# Side-chain substitutions in a minibinder against the HigB toxin

The starting design is a 90-residue helical minibinder whose first helix lies across β-strands of the target, the mRNA interferase toxin of the gammaproteobacterial HigB-HigA toxin-antitoxin system. All structures and all statements about binding here come from computation, not measurement.

Target sequence: MHVIAKEAFERAIRQFPHDKTALLATYRALKESEYPTPETLKQTFASLDNFRFRHKWWVINIGGNNLRLIAYINFVNKRVFVKHIVTHTEYDKLNAYYRRHAQ

Starting binder sequence: SREQFMENMRDFADYVLEIDPEFKRLFRELKDAVRRGDRRRQRELASQMVAIMRRNRDPDDDEEEIERESRALLRYLIRLAIRLARIEDQ

In silico complex, binder last:
């Protein structure tokens, strides 16, 4: 799929150097394959779940339970727009924020 | 298809508007140039915005596709600025 943008993963690697291998593996898996449906993506990323406060937003765990990728995904157009790559703790704060500002 | 293309342009513009302060500033200036009827300034600002969106593309993407999309994107950004300026001025 087209990953917009690679720079989001590069920034995450600088911020979370202990997760570099998992971040690179996630980027490569998204970039080097096409996933026509959420079901096909979930076969590669078992942690895939909806982000319920935004339409077409998804969550994937990176590095087991250490990081969360939040992205807008258009499966028809084969594009992944990276919104956040954050710790589990920061994800809880973002979740509360988007819950208050739904849409 | 045309519908898929327009959805892709909208998704990309929304993304860059969210994450890039320079893109936000340029879009505000583009709307102001639309309000003044300054067509030269509209094209200059839209061209700068397209350059920002190109930097956010994957470097491995097809260059010919990127160039074609960039021309269409310039027109899309100007049309979007016209529409939103009209809504805001109501």
């Amino acid at each position: 799929m087209h990953v917009i943008a690679k720079e989001a993963f590069e920034r995450a690697i600088r911020q979370f150097p202990h997760d570099k291998t998992a971040l690179l593996a996630t980027y490569r898996a998204l970039k080097e394959s096409e996933y026509p449906t959420p079901e096909t993506l979930k076969q590669t990323f078992a942690s895939l779940d909806n982000f319920r406060f935004r339409h077409k937003w998804w969550v994937i765990n990176i590095g087991g339970n250490n990081l969360r990728l939040i992205a807008y995904i258009n499966f028809v157009n084969k594009r992944v727009f990276v919104k956040h790559i954050v710790t589990h703790t920061e994800y809880d704060k973002l979740n509360a924020y988007y819950r208050r500002h739904a849409q | 298809s045309r519908e898929q293309f327009m959805e892709n342009m909208r998704d990309f513009a929304d993304y860059v508007l969210e994450i890039d302060p320079e893109f936000k500033r340029l879009f505000r200036e583009l709307k102001d140039a639309v309000r003044r009827g300054d067509r030269r300034r509209q094209r200059e600002l839209a061209s700068q915005m397209v350059a920002i969106m190109r930097r956010n593309r994957d470097p491995d993407d097809d260059e010919e596709e990127i160039e074609r999309e960039s021309r269409a994107l310039l027109r899309y950004l100007i049309r979007l600025a016209i529409r939103l300026a009209r809504i805001e001025d109501q």

In the middle of helix 1, binder Asp11, Phe12 and Tyr15 cover a patch formed by target Ile4, Tyr72 and Phe81. On either side, binder Glu7 and Glu18 pair with target Lys56 and Lys83, respectively. An acidic binder loop carrying Asp58, Asp60 and Asp61 reaches target His2, Tyr27 and Lys31, while binder Glu69 in helix 4 pairs with target Arg79. Each variant is made from, and compared with, the baseline, meaning the best design up to that point.

## 1. Y15V

The helix 1 substitution Y15V is predicted to diminish binding sharply. Binder Tyr15 rests against target Ile4, Phe81, Val82 and Lys83 and hydrogen-bonds to the Val82 backbone. With valine, the binder cannot be placed reliably on the target. The short, branched side chain probably lacks the reach and polar group useful here. The starting design remains the baseline.

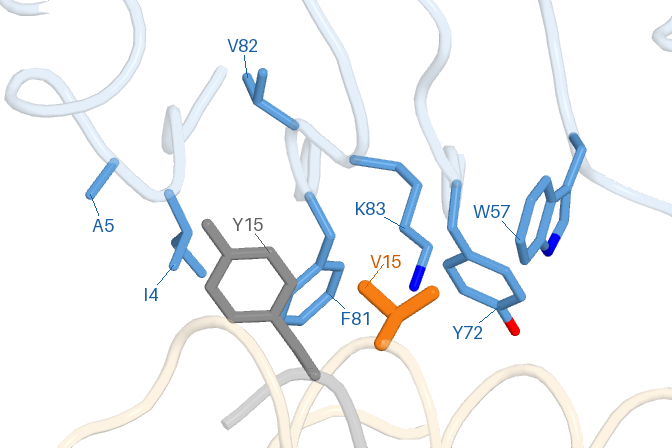
Y15V is shown near target Ile4, Phe81, Val82 and Lys83, with the old side chain gray, the new one orange and target residues blue. Each close-up shows one of several predicted models, with close polar atoms joined by dashes; the text goes by what most predictions agree on, which may be fewer bonds.

## 2. D58M

In the binder loop, D58M is computed to be strongly unfavorable. Binder Asp58 forms a hydrogen bond with target Tyr27 and a salt bridge with target Lys31. Methionine is uncharged and a poor hydrogen-bond partner, which may explain why the modelled complex becomes uncertain. Aspartate is retained.

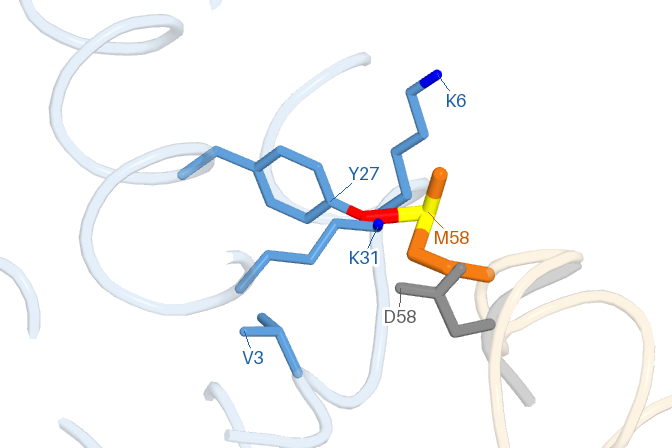
D58M is shown with target Lys6, Tyr27 and Lys31.

## 3. E18R

A large loss of binding is predicted for E18R, a charge reversal in helix 1. Binder Glu18 forms a salt bridge with target Lys83, whereas arginine would bring a positive charge toward that lysine. Repulsion is a plausible cause, although the variant gives no dependable bound structure to inspect. It is set aside.

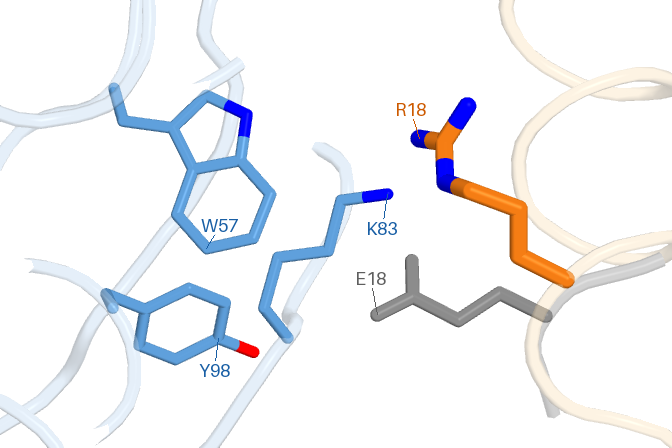
E18R is overlaid on the earlier design's pose beside target Trp57, Lys83 and Tyr98.

## 4. D11I

D11I, in the middle of helix 1, is computed to be highly unfavorable. Binder Asp11 hydrogen-bonds to target Tyr72 and Asn74 while lying against the rings of target Tyr72 and Phe81. Isoleucine cannot make those bonds, and the binder's placement becomes unreliable. Despite its aromatic surroundings, this site appears to need a polar group. The baseline is unchanged.

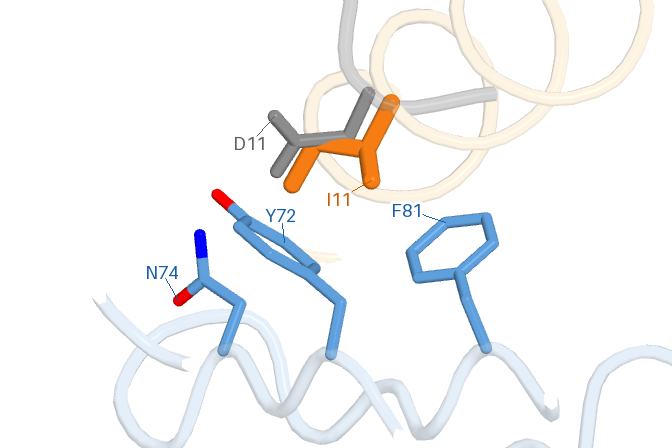
D11I is superimposed on the earlier design's pose with target Tyr72, Asn74 and Phe81.

## 5. D58S

The loop substitution D58S is predicted to diminish binding greatly. Serine is polar, but it is shorter than the aspartate that reaches target Tyr27 and has no charge to offer target Lys31. No well-defined complex emerges, suggesting that polarity alone is insufficient. The substitution is not kept.

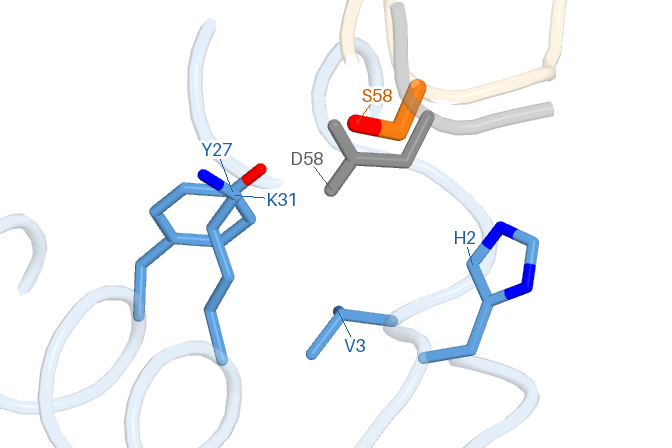
D58S appears alongside target His2, Tyr27 and Lys31.

## 6. E7W

Early in helix 1, E7W is computed to be unfavorable by a wide margin. Binder Glu7 pairs with target Lys56 and hydrogen-bonds to target Asn74. Tryptophan removes the charge and adds a bulky ring at this polar site, and either change could account for the uncertain docking that results. Glutamate stays.

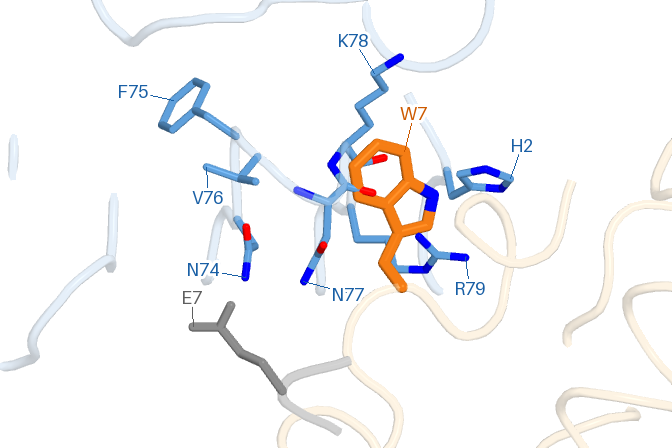
E7W is laid onto the earlier design's pose near target Asn74, Val76, Asn77 and Arg79.

## 7. Y15H

The helix 1 substitution Y15H is predicted to boost binding sharply. Binder His15 still lies against target Phe81 and Lys83. It gives up the tyrosine's contacts with target Ile4 and Val82, including the backbone hydrogen bond, and hydrogen-bonds to Lys83 instead. A compact polar ring may fit here more comfortably than tyrosine while keeping the flat face and bonding ability that valine lacks. This variant becomes the baseline.

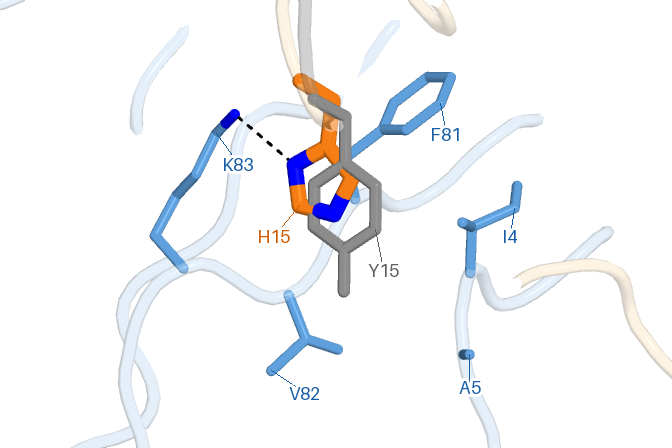
Y15H is shown with target Ile4, Phe81, Val82 and Lys83.

## 8. D60N

Added to Y15H, the loop substitution D60N is computed to be strongly unfavorable. Binder Asp60, which forms a salt bridge with target Lys31 in the starting design, only grazes it in this baseline. Even so, the similarly sized asparagine leaves no trustworthy model of the complex. So slight a contact does not explain the result, though the loop's overall negative charge may matter. Aspartate is kept.

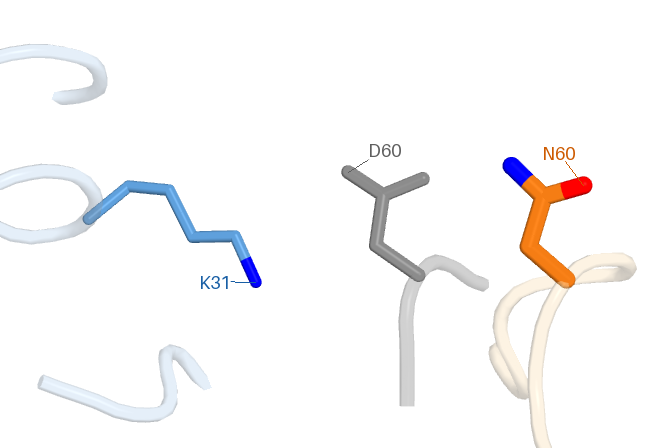
D60N is overlaid on the earlier design's pose next to target Lys31.

## 9. D58F

Predicted binding diminishes steeply with D58F. In the baseline, binder Asp58 sits against target Lys31 and pairs with its charge. Phenylalanine could in principle lie along the lysine's carbon chain, but the variant has no convincing bound arrangement. A large nonpolar ring seems a poor replacement for the small acid, and the baseline stands.

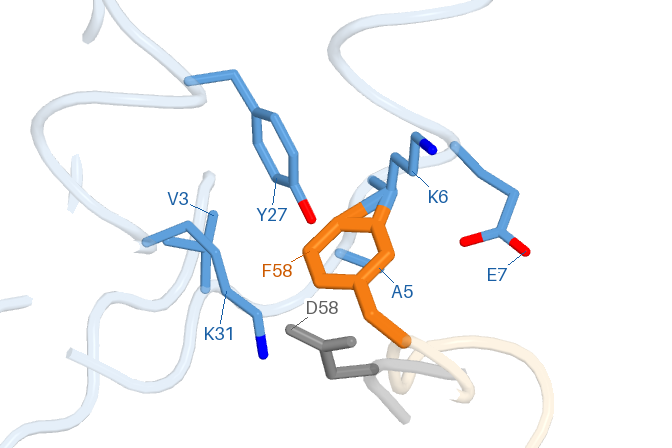
D58F is drawn among target Lys6, Glu7, Tyr27 and Lys31.

## 10. V16F

V16F, in helix 1, is computed to be favorable. Binder Val16 has no consistent contact with the target, whereas the larger phenylalanine reaches target Ile4.

The loop changes too. Binder Arg57 no longer sits close to the like charge of target Arg79, binder Asp58 loses its salt bridge to target Lys31, and binder Asp61 loses its hydrogen bond to target His2. The gain may reflect added hydrophobic contact, reduced repulsion or a wider adjustment of the interface. V16F joins Y15H in the baseline.

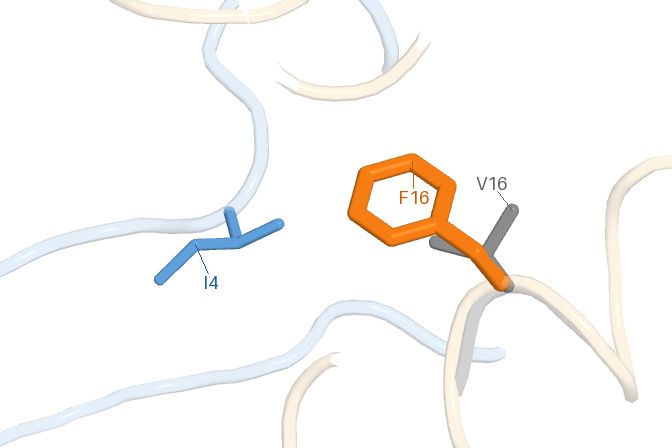
V16F is shown beside target Ile4.

## 11. D58G

On this baseline, D58G is predicted to diminish binding substantially. Binder Asp58 now lies against target Lys6 and Lys31 and hydrogen-bonds to target Tyr27. Glycine makes only a backbone hydrogen bond to target His2. Salt bridges also disappear between binder Asp61 and target Lys31, and from binder Glu65 and Glu69 to target Arg79. The aspartate may therefore help position the loop and neighboring helix 4, and it is retained.

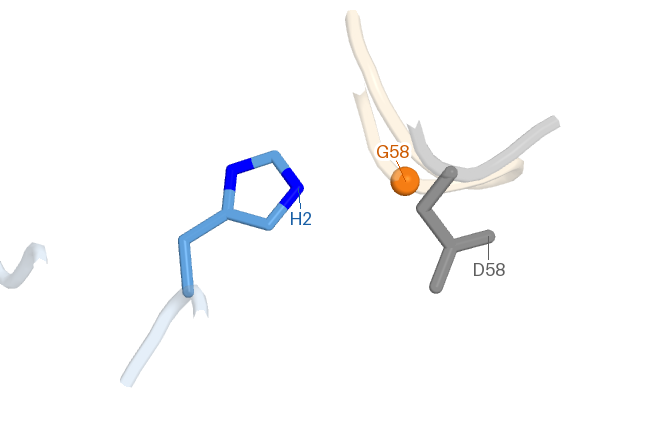
D58G is shown near target His2, with the old binder laid onto the new pose.

## 12. F16M

The helix 1 substitution F16M is computed to be about neutral. Methionine does not maintain the phenylalanine's contact with target Ile4. Elsewhere, binder Gln4 and Asn56 gain contacts with target Asn77 and Ala5, respectively. Binder Asp58 loses its hydrogen bond to target Tyr27 and replaces binder Asp61 as the salt-bridge partner of target Lys31. These changes may offset one another, so touching Ile4 from this position does not appear essential. The baseline keeps phenylalanine.

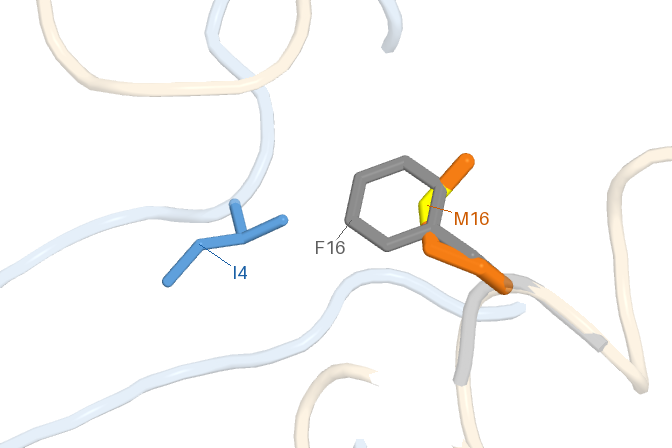
F16M is drawn with target Ile4.

## 13. F16L

At the same position, F16L is predicted to diminish binding greatly. Leucine also fails to stay in contact with target Ile4. Target Lys31 pairs with binder Asp58 and Asp60 instead of Asp61, which hydrogen-bonds to target His2 again. Binder Asp58 loses its bond to target Tyr27, and binder Glu65 its salt bridge to target Arg79.

These contacts do not clearly explain the gap between leucine and methionine. Branched aliphatic side chains, valine included, may fit less well here than a flat ring or flexible chain. Leucine is not carried forward.

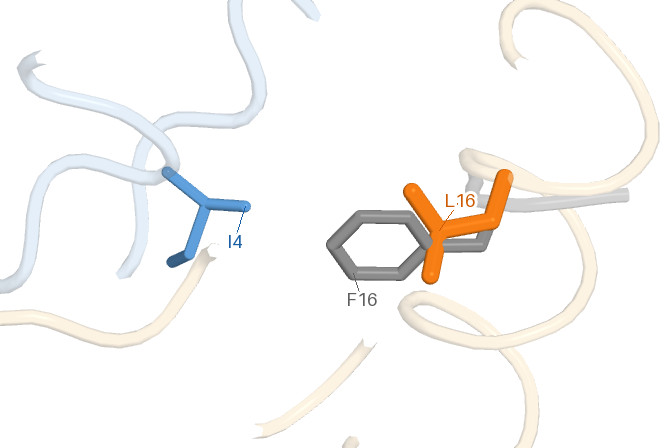
F16L appears with target Ile4.

## 14. N8M

Predicted binding is essentially unchanged by N8M in helix 1. In the baseline, binder Asn8 only brushes target Asn77 and Arg79. Methionine settles against Arg79, but this contact apparently brings little net benefit. The position tolerates either side chain, and asparagine stays.

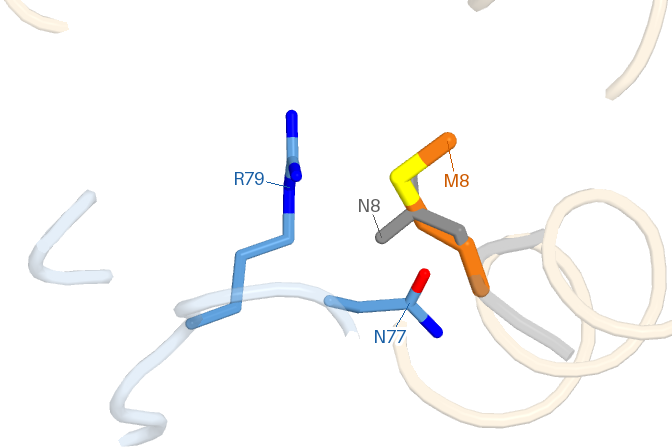
N8M is shown with target Asn77 and Arg79.

## 15. D58Y

In the loop, D58Y is computed to be highly unfavorable. Tyrosine still rests on target Lys31 but loses the aspartate's contact with target Lys6 and its hydrogen bond to target Tyr27. A new contact between binder Asn56 and target Ala5 does not compensate. A hydroxyl on a large ring probably cannot mimic a carboxylate held close to the backbone. The variant is dropped.

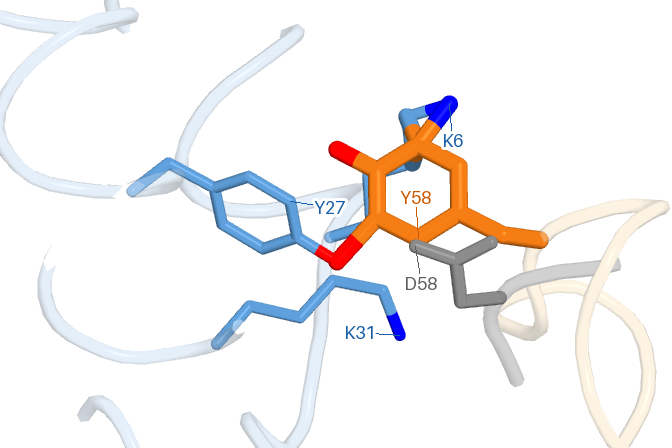
D58Y is drawn beside target Lys6, Tyr27 and Lys31.

## 16. D58T

D58T is predicted to diminish binding by a large margin. Threonine is close to aspartate in size, yet it keeps only a glancing contact with target Lys31 and none with target Lys6 or Tyr27. Binder Phe12 gains contact with target Arg79, and binder Asn56 with target Ala5. As with glycine, however, the salt bridges made by binder Asp61, Glu65 and Glu69 are lost. This suggests that the site depends on aspartate's charge and shape, and the baseline is unchanged.

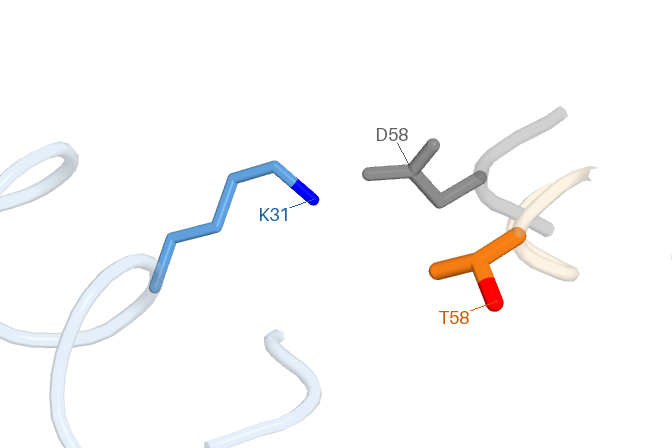
D58T is shown near target Lys31, with the old binder superimposed on the new pose.

## 17. F12Y

The helix 1 substitution F12Y is predicted to boost binding. Binder Tyr12 lies against target Ile4 and Phe81 just as phenylalanine does, so the contacts do not explain the gain. The added hydroxyl may suit the polar border of this hydrophobic patch, although no new hydrogen bond to the target is seen. The substitution is kept.

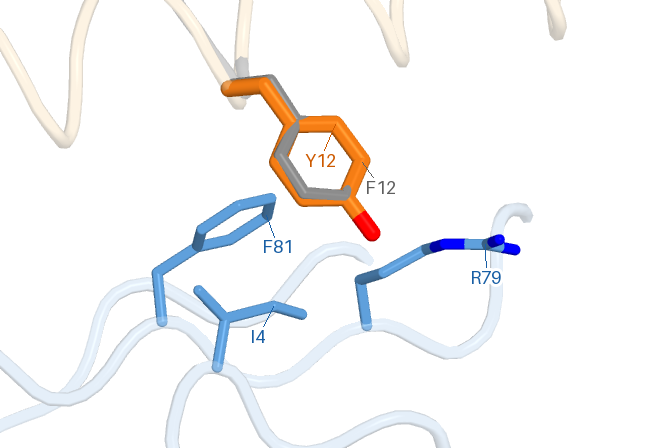
F12Y is shown with target Ile4, Arg79 and Phe81.

## The resulting design

The best design overall combines F12Y, Y15H and V16F. It is predicted to bind far better than the starting design, and its interface is modelled with confidence.

Final binder sequence: SREQFMENMRDYADHFLEIDPEFKRLFRELKDAVRRGDRRRQRELASQMVAIMRRNRDPDDDEEEIERESRALLRYLIRLAIRLARIEDQ

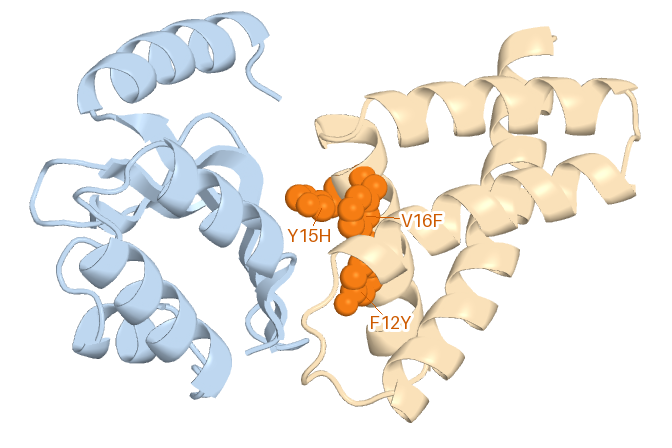
The whole final complex is shown with the target pale blue, the binder pale orange and the side chains that differ from the start as orange spheres.

## What the target wants from a binder

The predictions favor a cluster of rings on helix 1 over target Ile4 and Phe81. Tyrosine is preferred to phenylalanine at binder position 12. At position 15, histidine, which also hydrogen-bonds to target Lys83, is strongly preferred to tyrosine, and valine fares worst. Position 16 does about equally well with phenylalanine or methionine, less well with valine and much less well with leucine. Position 8 accepts asparagine or methionine.

Around this cluster, the predictions favor acidic side chains facing the target's basic and polar groups. Binder Glu7 meets target Lys56, binder Asp11 meets target Tyr72 and Asn74, and binder Glu18 meets target Lys83. In the loop, binder Asp58 engages target Lys6, Tyr27 and Lys31, and every replacement tried, whether small, polar, hydrophobic or aromatic, is computed to be strongly unfavorable. Binder Asp60 is also favored over asparagine despite little direct contact.

Binder Gln4 contacts target Val76 and Asn77, binder Asp61 pairs with target Lys31, and binder Glu65 and Glu69 pair with target Arg79, though no variant tests these positions. The most consistent predicted penalty, and the main thing to avoid, comes from removing or reversing the negative charges at binder positions 7, 11, 18, 58 and 60.